# Substitutions in a minibinder against a bacterial DUF1599 protein

The binder covered a helical surface of a bacterial DUF1599 domain-containing protein. Leucine, isoleucine, valine and threonine side chains formed a largely nonpolar patch there, with lysines, an arginine and an aspartate close by. The starting design, 67 residues long, met this surface mainly through its second and third helices.

Target sequence: MDKIHEHYKMCKNLNDLYKSKNHDYGDSFGETFKKLGVISAVTRITDKVNRLQSLATKEQLVNDESIKDTLMDLANYSIMTLIELEGEKEHED

Starting binder sequence: SLPIPQRFRAIADDLAEKLVSGADRLDIYRVLMNTGLTDPELDQLLEEMGDAVDEVKARRARAAGLQ

The predicted pose of the binder on its target:
């Protein structure tokens, strides 16, 4: 297994998920980030971490898809936070 | 179709006042993390808090003679 290539493929999957959710629901994340600042993003990230903790401690870990879905959401929230932070820097121009 | 529970609206308003007043962000974060909300409810609380921040800022601008 080429893990560099697999990492790239997973990044593409994350982008596909982001595009699908943005199309269906709009940019609520960005809107709340502009009004509340980074605490809104950290709150969403922590909620996903808490969900991972719950899923990982269940007596039966047969639902790997639920863990993967939660991890993908967490990863995208992190990327979306970076996007909003870069937007704040570019606002000066 | 039931709106966000009244306790969450009160929480959103209180947190918005604190945020605009420059309260310790750790305290605001701790309140947010202790709500026990589902993902959709948390999203709605954050949206309500954002709207409340806009309202608080507008109210303060009117009181100061700004628009």
């Amino acid at each position: 297994m080429d893990k560099i290539h697999e990492h790239y493929k997973m990044c593409k999957n994350l982008n596909d998920l982001y595009k699908s959710k943005n199309h269906d629901y709009g940019d609520s994340f960005g809107e709340t980030f502009k009004k509340l600042g980074v605490i809104s993003a950290v709150t969403r990230i922590t909620d996903k971490v808490n969900r991972l903790q719950s899923l990982a401690t269940k007596e039966q870990l047969v639902n790997d898809e639920s863990i993967k879905d939660t991890l993908m959401d967490l990863a995208n929230y992190s990327i979306m936070t970076l996007i909003e932070l870069e937007g704040e820097k570019e606002h000066e121009d | 179709s039931l709106p966000i529970p009244q306790r969450f609206r009160a929480i959103a308003d209180d947190l918005a006042e604190k945020l605009v007043s420059g309260a310790d962000r750790l305290d605001i974060y701790r309140v947010l993390m202790n709500t026990g909300l589902t993902d959709p409810e948390l999203d709605q609380l954050l949206e309500e808090m954002g709207d409340a921040v806009d309202e608080v800022k507008a109210r303060r601008a009117r009181a100061a003679g700004l628009q």

All structures and binding outcomes described here were computed predictions, not experimental measurements. Each design was made from the best design so far and compared with it.

## Met33Thr and Gly50Tyr

The first design combined Met33Thr in binder helix 2 with Gly50Tyr in helix 3. Met33 had rested against target Thr43 and Thr46, while Gly50 had only grazed target Lys35 and Leu36. This binder was predicted to bind far more weakly than the starting design, and neither substitution was kept.

It could not be placed reliably on the target. Threonine may have been too short to replace methionine, or tyrosine too large for the space beside glycine, but the two effects could not be separated.

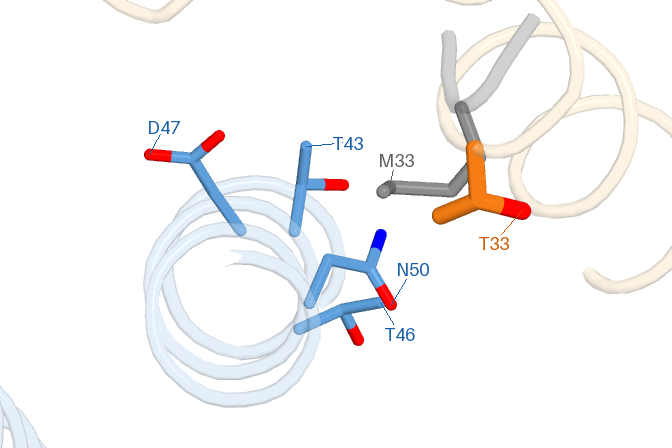
Met33Thr near target Thr43, Thr46, Asp47 and Asn50, with the old side chain in gray, the new one in orange and target residues in blue. The close-ups each come from a single predicted structure, whose polar contacts are dashed; the text counts only contacts that most of the models share.

## Asp43Pro and Leu46Phe

Both substitutions fell in binder helix 3, where Asp43 had formed a salt bridge with target Arg44 and Leu46 had lain against target Leu36, Ser40 and Arg44. What the pair did was reduce predicted binding, so it was dropped.

The bound arrangement was uncertain. Proline lacks the backbone hydrogen that a helix uses for bonding, and phenylalanine needs more room than leucine, so either could have been responsible.

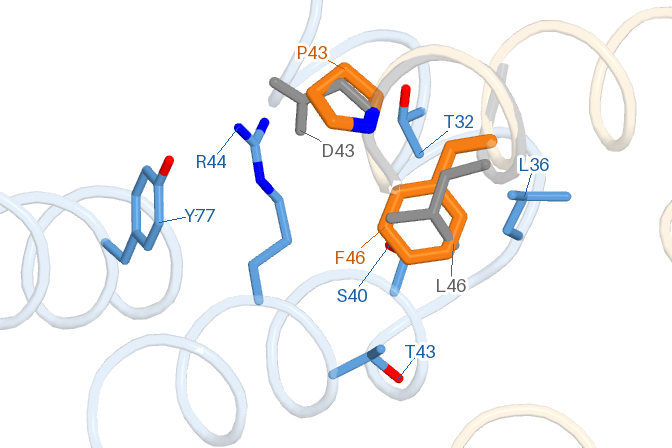
Asp43Pro and Leu46Phe with target Thr32, Leu36, Ser40, Thr43, Arg44 and Tyr77.

## Asp54Lys

Asp54Lys reversed the charge of a helix 3 residue that had touched target Lys35 and formed a salt bridge with it. Put simply, the modelled binder stuck to the target less tightly, and the starting design stayed in place.

No dependable picture of the complex emerged. A plausible cause was repulsion between the new lysine and target Lys35.

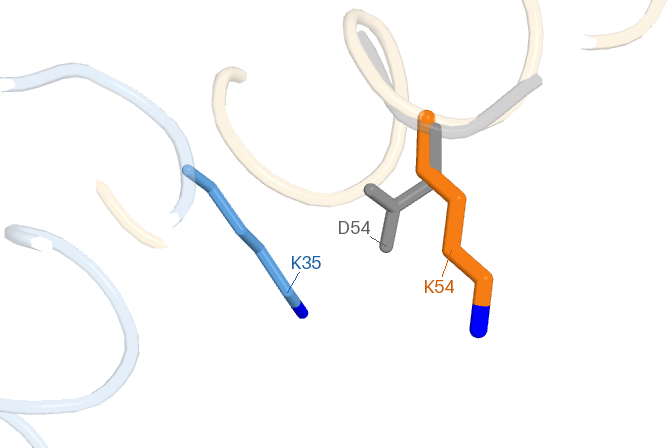
Asp54Lys beside target Lys35.

## Gly50Ala

Gly50Ala added a methyl group in helix 3, where glycine had made only glancing contact with target Lys35 and Leu36. Under this variant, the predicted interaction was about the same, and the substitution was not carried forward.

Alanine settled against target Thr32, Lys35 and Leu36. There seemed to be room for a small side chain, although filling that room brought no clear benefit.

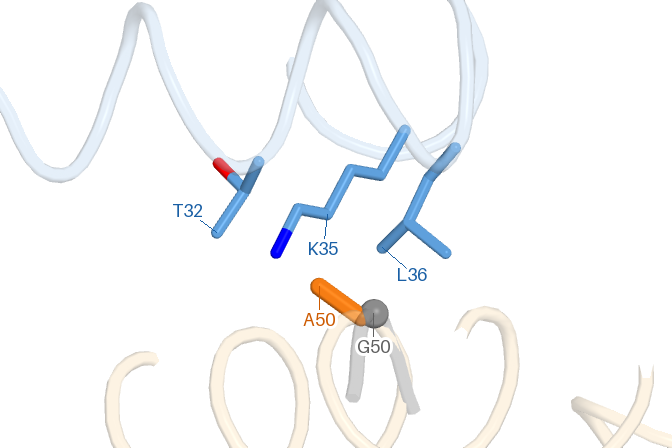
Gly50Ala with target Thr32, Lys35 and Leu36.

## Asp39Ser

Asp39Ser removed a negative charge from helix 3. The aspartate had formed a salt bridge with target Lys48 while sitting near the like charge of target Asp47. Against the starting design, the substitution won on predicted binding by a wide margin, giving a new best design so far.

Ser39 made a hydrogen bond to target Asp47, and binder Leu46 gained contact with target Thr43. Replacing repulsion between two carboxylates with a hydrogen bond probably outweighed the loss of the salt bridge.

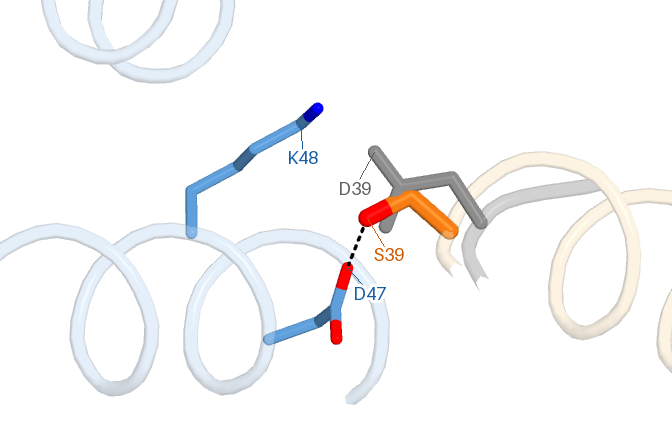
Asp39Ser with target Asp47 and Lys48.

## Gly50Gln

On the Ser39 design, Gly50Gln put a long polar side chain where glycine had skimmed target Lys35 and Leu36. The change seemed to hurt predicted binding badly, and glycine was retained.

The binder no longer had a well-defined position on the target. Since alanine had been tolerated and the design containing tyrosine had fared poorly, the likeliest explanation was that helix 3 ran too close to the target here to admit a large side chain.

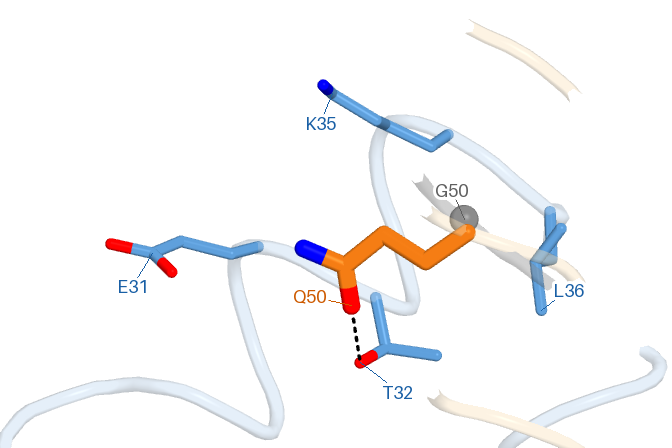
Gly50Gln with target Glu31, Thr32, Lys35 and Leu36.

## Leu19Val and Asp43Glu

This design shortened one side chain with Leu19Val and lengthened another with Asp43Glu. Leu19, in helix 1, had leaned on target Leu36, and Asp43 had paired with target Arg44. The binder was predicted to bind more weakly than the best design so far, and both substitutions were discarded.

Val19 lost contact with target Leu36 and only brushed Lys35. Glu43 made a hydrogen bond to target Tyr77 in place of the salt bridge, so keeping the charge had not kept the partner. Either loss could have accounted for the result.

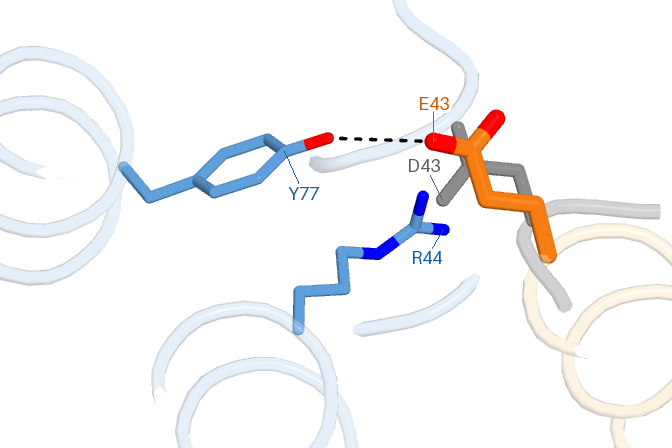
Asp43Glu with target Arg44 and Tyr77.

## Arg25Val

Arg25Val replaced a charged helix 2 residue that had been in marginal contact with target Ile39. What it did, basically, was leave predicted binding as it was, so arginine stayed.

Valine made closer, nonpolar contact with target Ile39. The position may have been too peripheral for that contact to matter much.

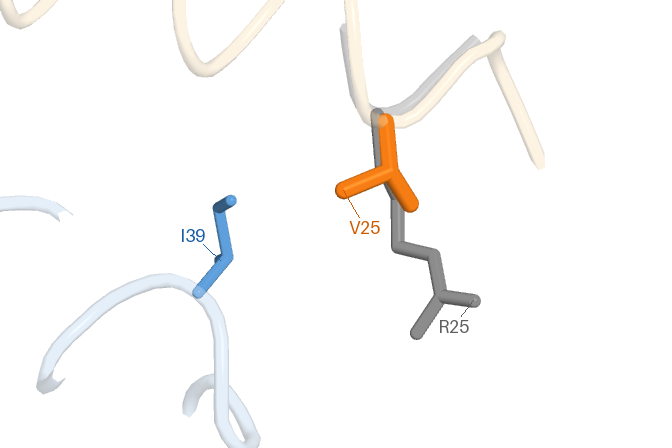
Arg25Val beside target Ile39.

## Asp43Leu

Asp43Leu exchanged the binder's salt-bridge partner for target Arg44 for a nonpolar residue of similar shape. In short, the binder was expected to hold the target less tightly, and aspartate was kept.

Leucine lay against target Arg44 but could not pair with its charge. Elsewhere, binder Leu32 lost contact with target Thr43, binder Leu46 lost contact with target Arg44, and binder Glu47 lost its hydrogen bond to target Ser28. This suggested that the salt bridge helped to seat the wider interface.

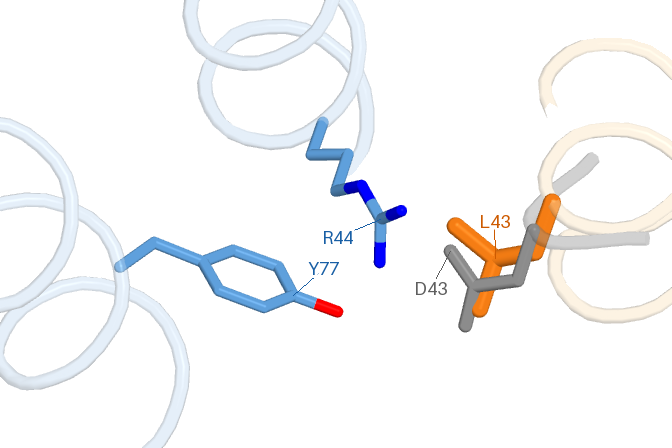
Asp43Leu with target Arg44 and Tyr77.

## Asp54Met

Asp54Met put a flexible, uncharged side chain in place of the aspartate that had paired with target Lys35. Under this variant, the computed interaction was essentially unaffected, and the best design so far was unchanged.

Methionine still touched target Lys35, and binder Val53 gained contact with target Leu36. Nonpolar packing may have made up for the salt bridge. Taken with Asp54Lys, this implied that the position could give up a negative charge more easily than accept a positive one.

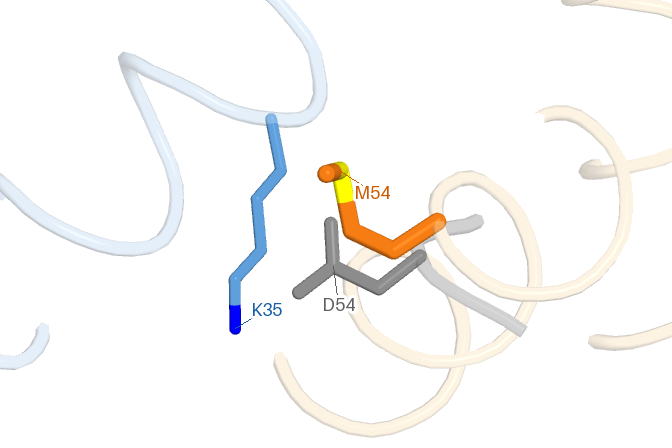
Asp54Met beside target Lys35.

## Tyr29Phe

Tyr29Phe removed the hydroxyl from a helix 2 residue that had contacted target Val42 and Thr46 and made a hydrogen bond to the latter. Against the best design so far, it came out ahead on predicted binding and was carried forward with Ser39.

Phenylalanine gave up the hydrogen bond, kept both packing partners and also reached target Ile39. Without the hydroxyl, the ring was probably freer to settle into this mostly nonpolar patch.

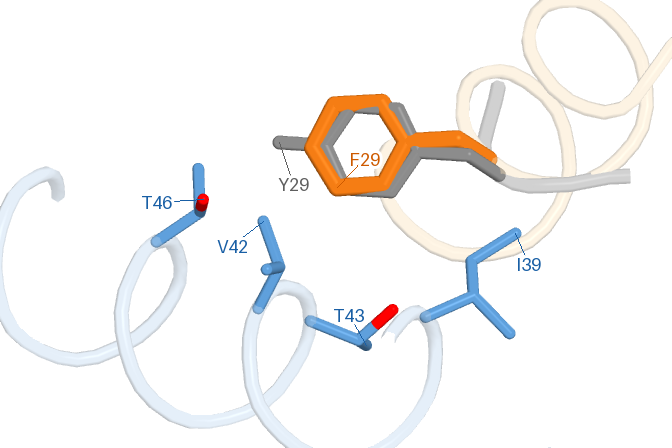
Tyr29Phe with target Ile39, Val42, Thr43 and Thr46.

## Ile28Tyr and Leu32Ser

These substitutions altered neighbouring turns of binder helix 2, where Ile28 had met target Ile39 and Leu32 had met target Thr43. Together they appeared to do severe harm to predicted binding, and neither was retained.

The modelled complex was too uncertain to assign contacts. Tyrosine may have crowded target Ile39, and the small, polar serine may have left a gap over target Thr43, but neither was tested alone.

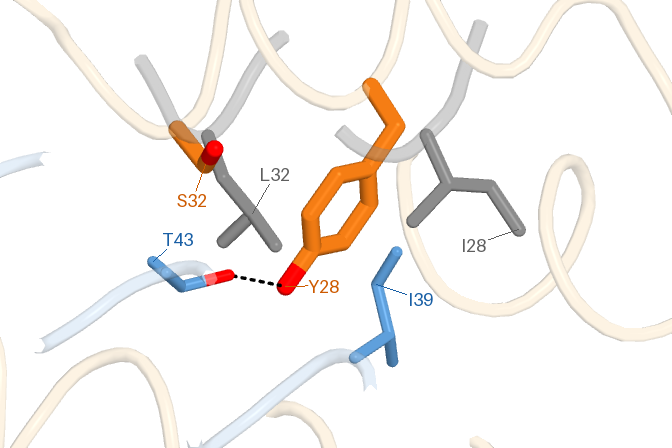
Ile28Tyr and Leu32Ser with target Ile39 and Thr43.

## Ser39Arg

Ser39Arg introduced a long, positive side chain where serine had made a hydrogen bond to target Asp47. This binder was predicted to bind much more weakly than the best design so far, so serine remained.

Rather than pairing with target Asp47, arginine lay near the like charges of target Lys21 and Lys48. Binder Glu47 also lost its hydrogen bond to target Ser28. With both signs of charge nearby, aspartate and arginine apparently each met repulsion that neutral serine avoided.

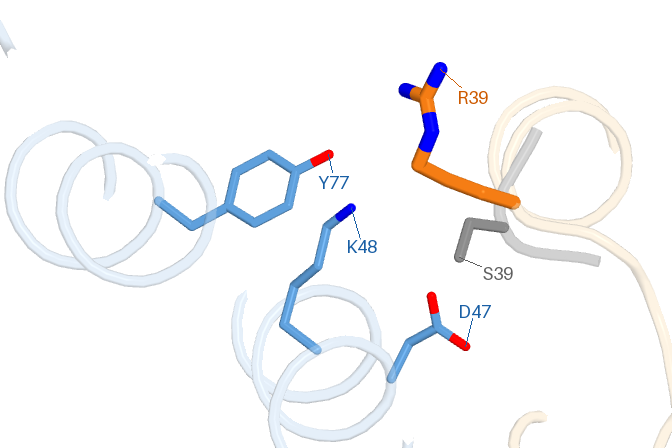
Ser39Arg with target Asp47, Lys48 and Tyr77.

## Asp51Trp

Asp51Trp placed a large aromatic residue in helix 3, where aspartate had formed a salt bridge with target Lys35. Its net effect was to leave computed binding about where it had been, and it was not adopted.

Tryptophan made only slight contact with target Lys35. The position was probably exposed enough to accommodate bulk, and salt bridges surrounded by water often contribute little.

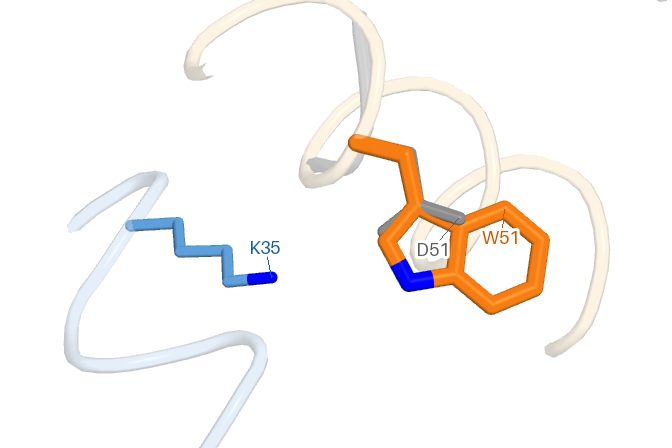
Asp51Trp beside target Lys35.

## Leu42Tyr

Leu42Tyr enlarged a helix 3 residue that had sat against target Thr43 and Asp47. Put simply, it loosened the binder's predicted hold on the target, and leucine was kept.

Tyrosine touched the same target residues, so the contacts did not explain the decline. Its rigid ring may have fitted the space less well.

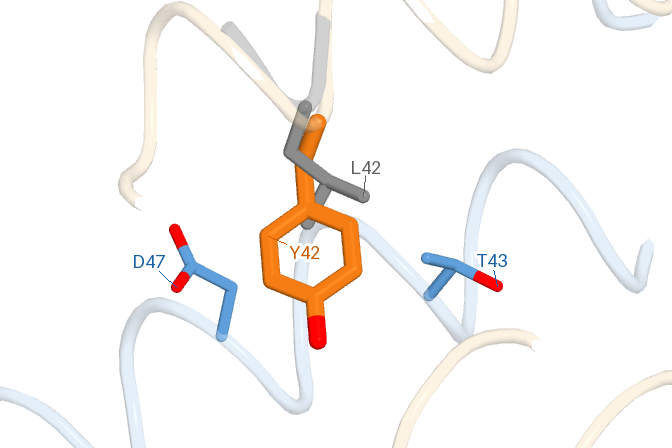
Leu42Tyr with target Thr43 and Asp47.

## Leu19Phe and Asp54Met

This design paired Leu19Phe with Asp54Met. Binder Leu19 had touched target Leu36, and Asp54 had formed its salt bridge with target Lys35. Under this variant, interaction with the target was predicted to be more favourable, and both substitutions were kept.

Phe19 lay against target Leu36 and Met54 against target Lys35, while binder Leu46 lost contact with target Leu36. Asp54Met alone had made little difference in an earlier design, which pointed to phenylalanine, perhaps covering target Leu36 more fully. Leu19Phe was never tested alone, however, so a joint effect remained possible.

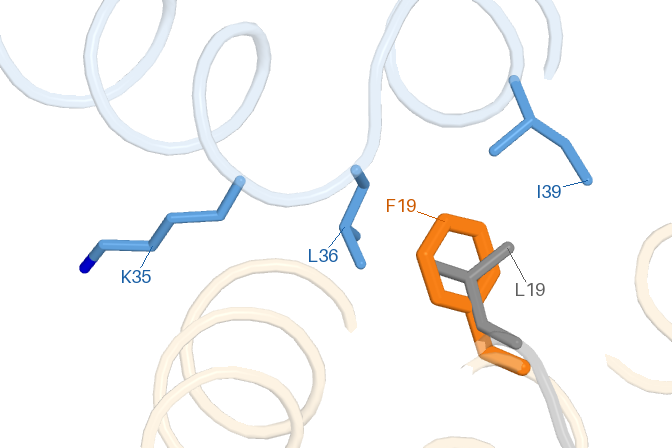
Leu19Phe with target Lys35, Leu36 and Ile39.

## Leu19Phe, Tyr29Phe, Asp39Ser and Asp54Met together

The best design overall carried these four substitutions. It had a confidently modelled interface and was predicted to bind far more strongly than the starting design.

Final binder sequence: SLPIPQRFRAIADDLAEKFVSGADRLDIFRVLMNTGLTSPELDQLLEEMGDAVMEVKARRARAAGLQ

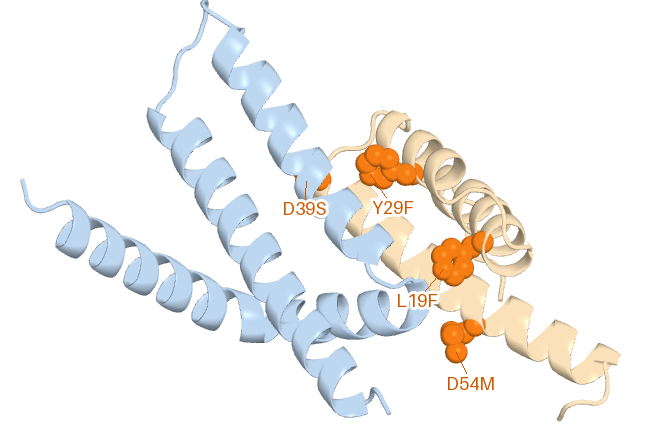
The whole final complex, with the target in pale blue, the binder in pale orange and the side chains that differ from the start as orange spheres.

## What the predictions favoured

The predictions favoured a nonpolar binder face over target Leu36, Ile39, Val42, Thr43 and Thr46. It came from binder Phe19 in helix 1, from Ile28, Phe29, Leu32 and Met33 in helix 2, and from Leu42, Leu46, Met49 and Val53 in helix 3. Phenylalanine was preferred to tyrosine at position 29, and probably to smaller residues at 19.

Among the binder's polar positions, the clearest preference was for small, neutral serine at 39, within hydrogen-bonding reach of target Asp47. Aspartate at 43, paired with target Arg44, fared best of the residues tried there. The salt bridges to target Lys35 were individually dispensable, with tryptophan tolerated at binder position 51 and methionine at 54.

The predictions argued against either charge at binder position 39, leucine at 43, lysine at 54, tyrosine at 42 and side chains much larger than alanine at 50. Proline or glutamate at 43, aromatic rings at 28 or 46, and shorter side chains at 19, 32 or 33 also warranted caution, although each appeared only in a paired substitution.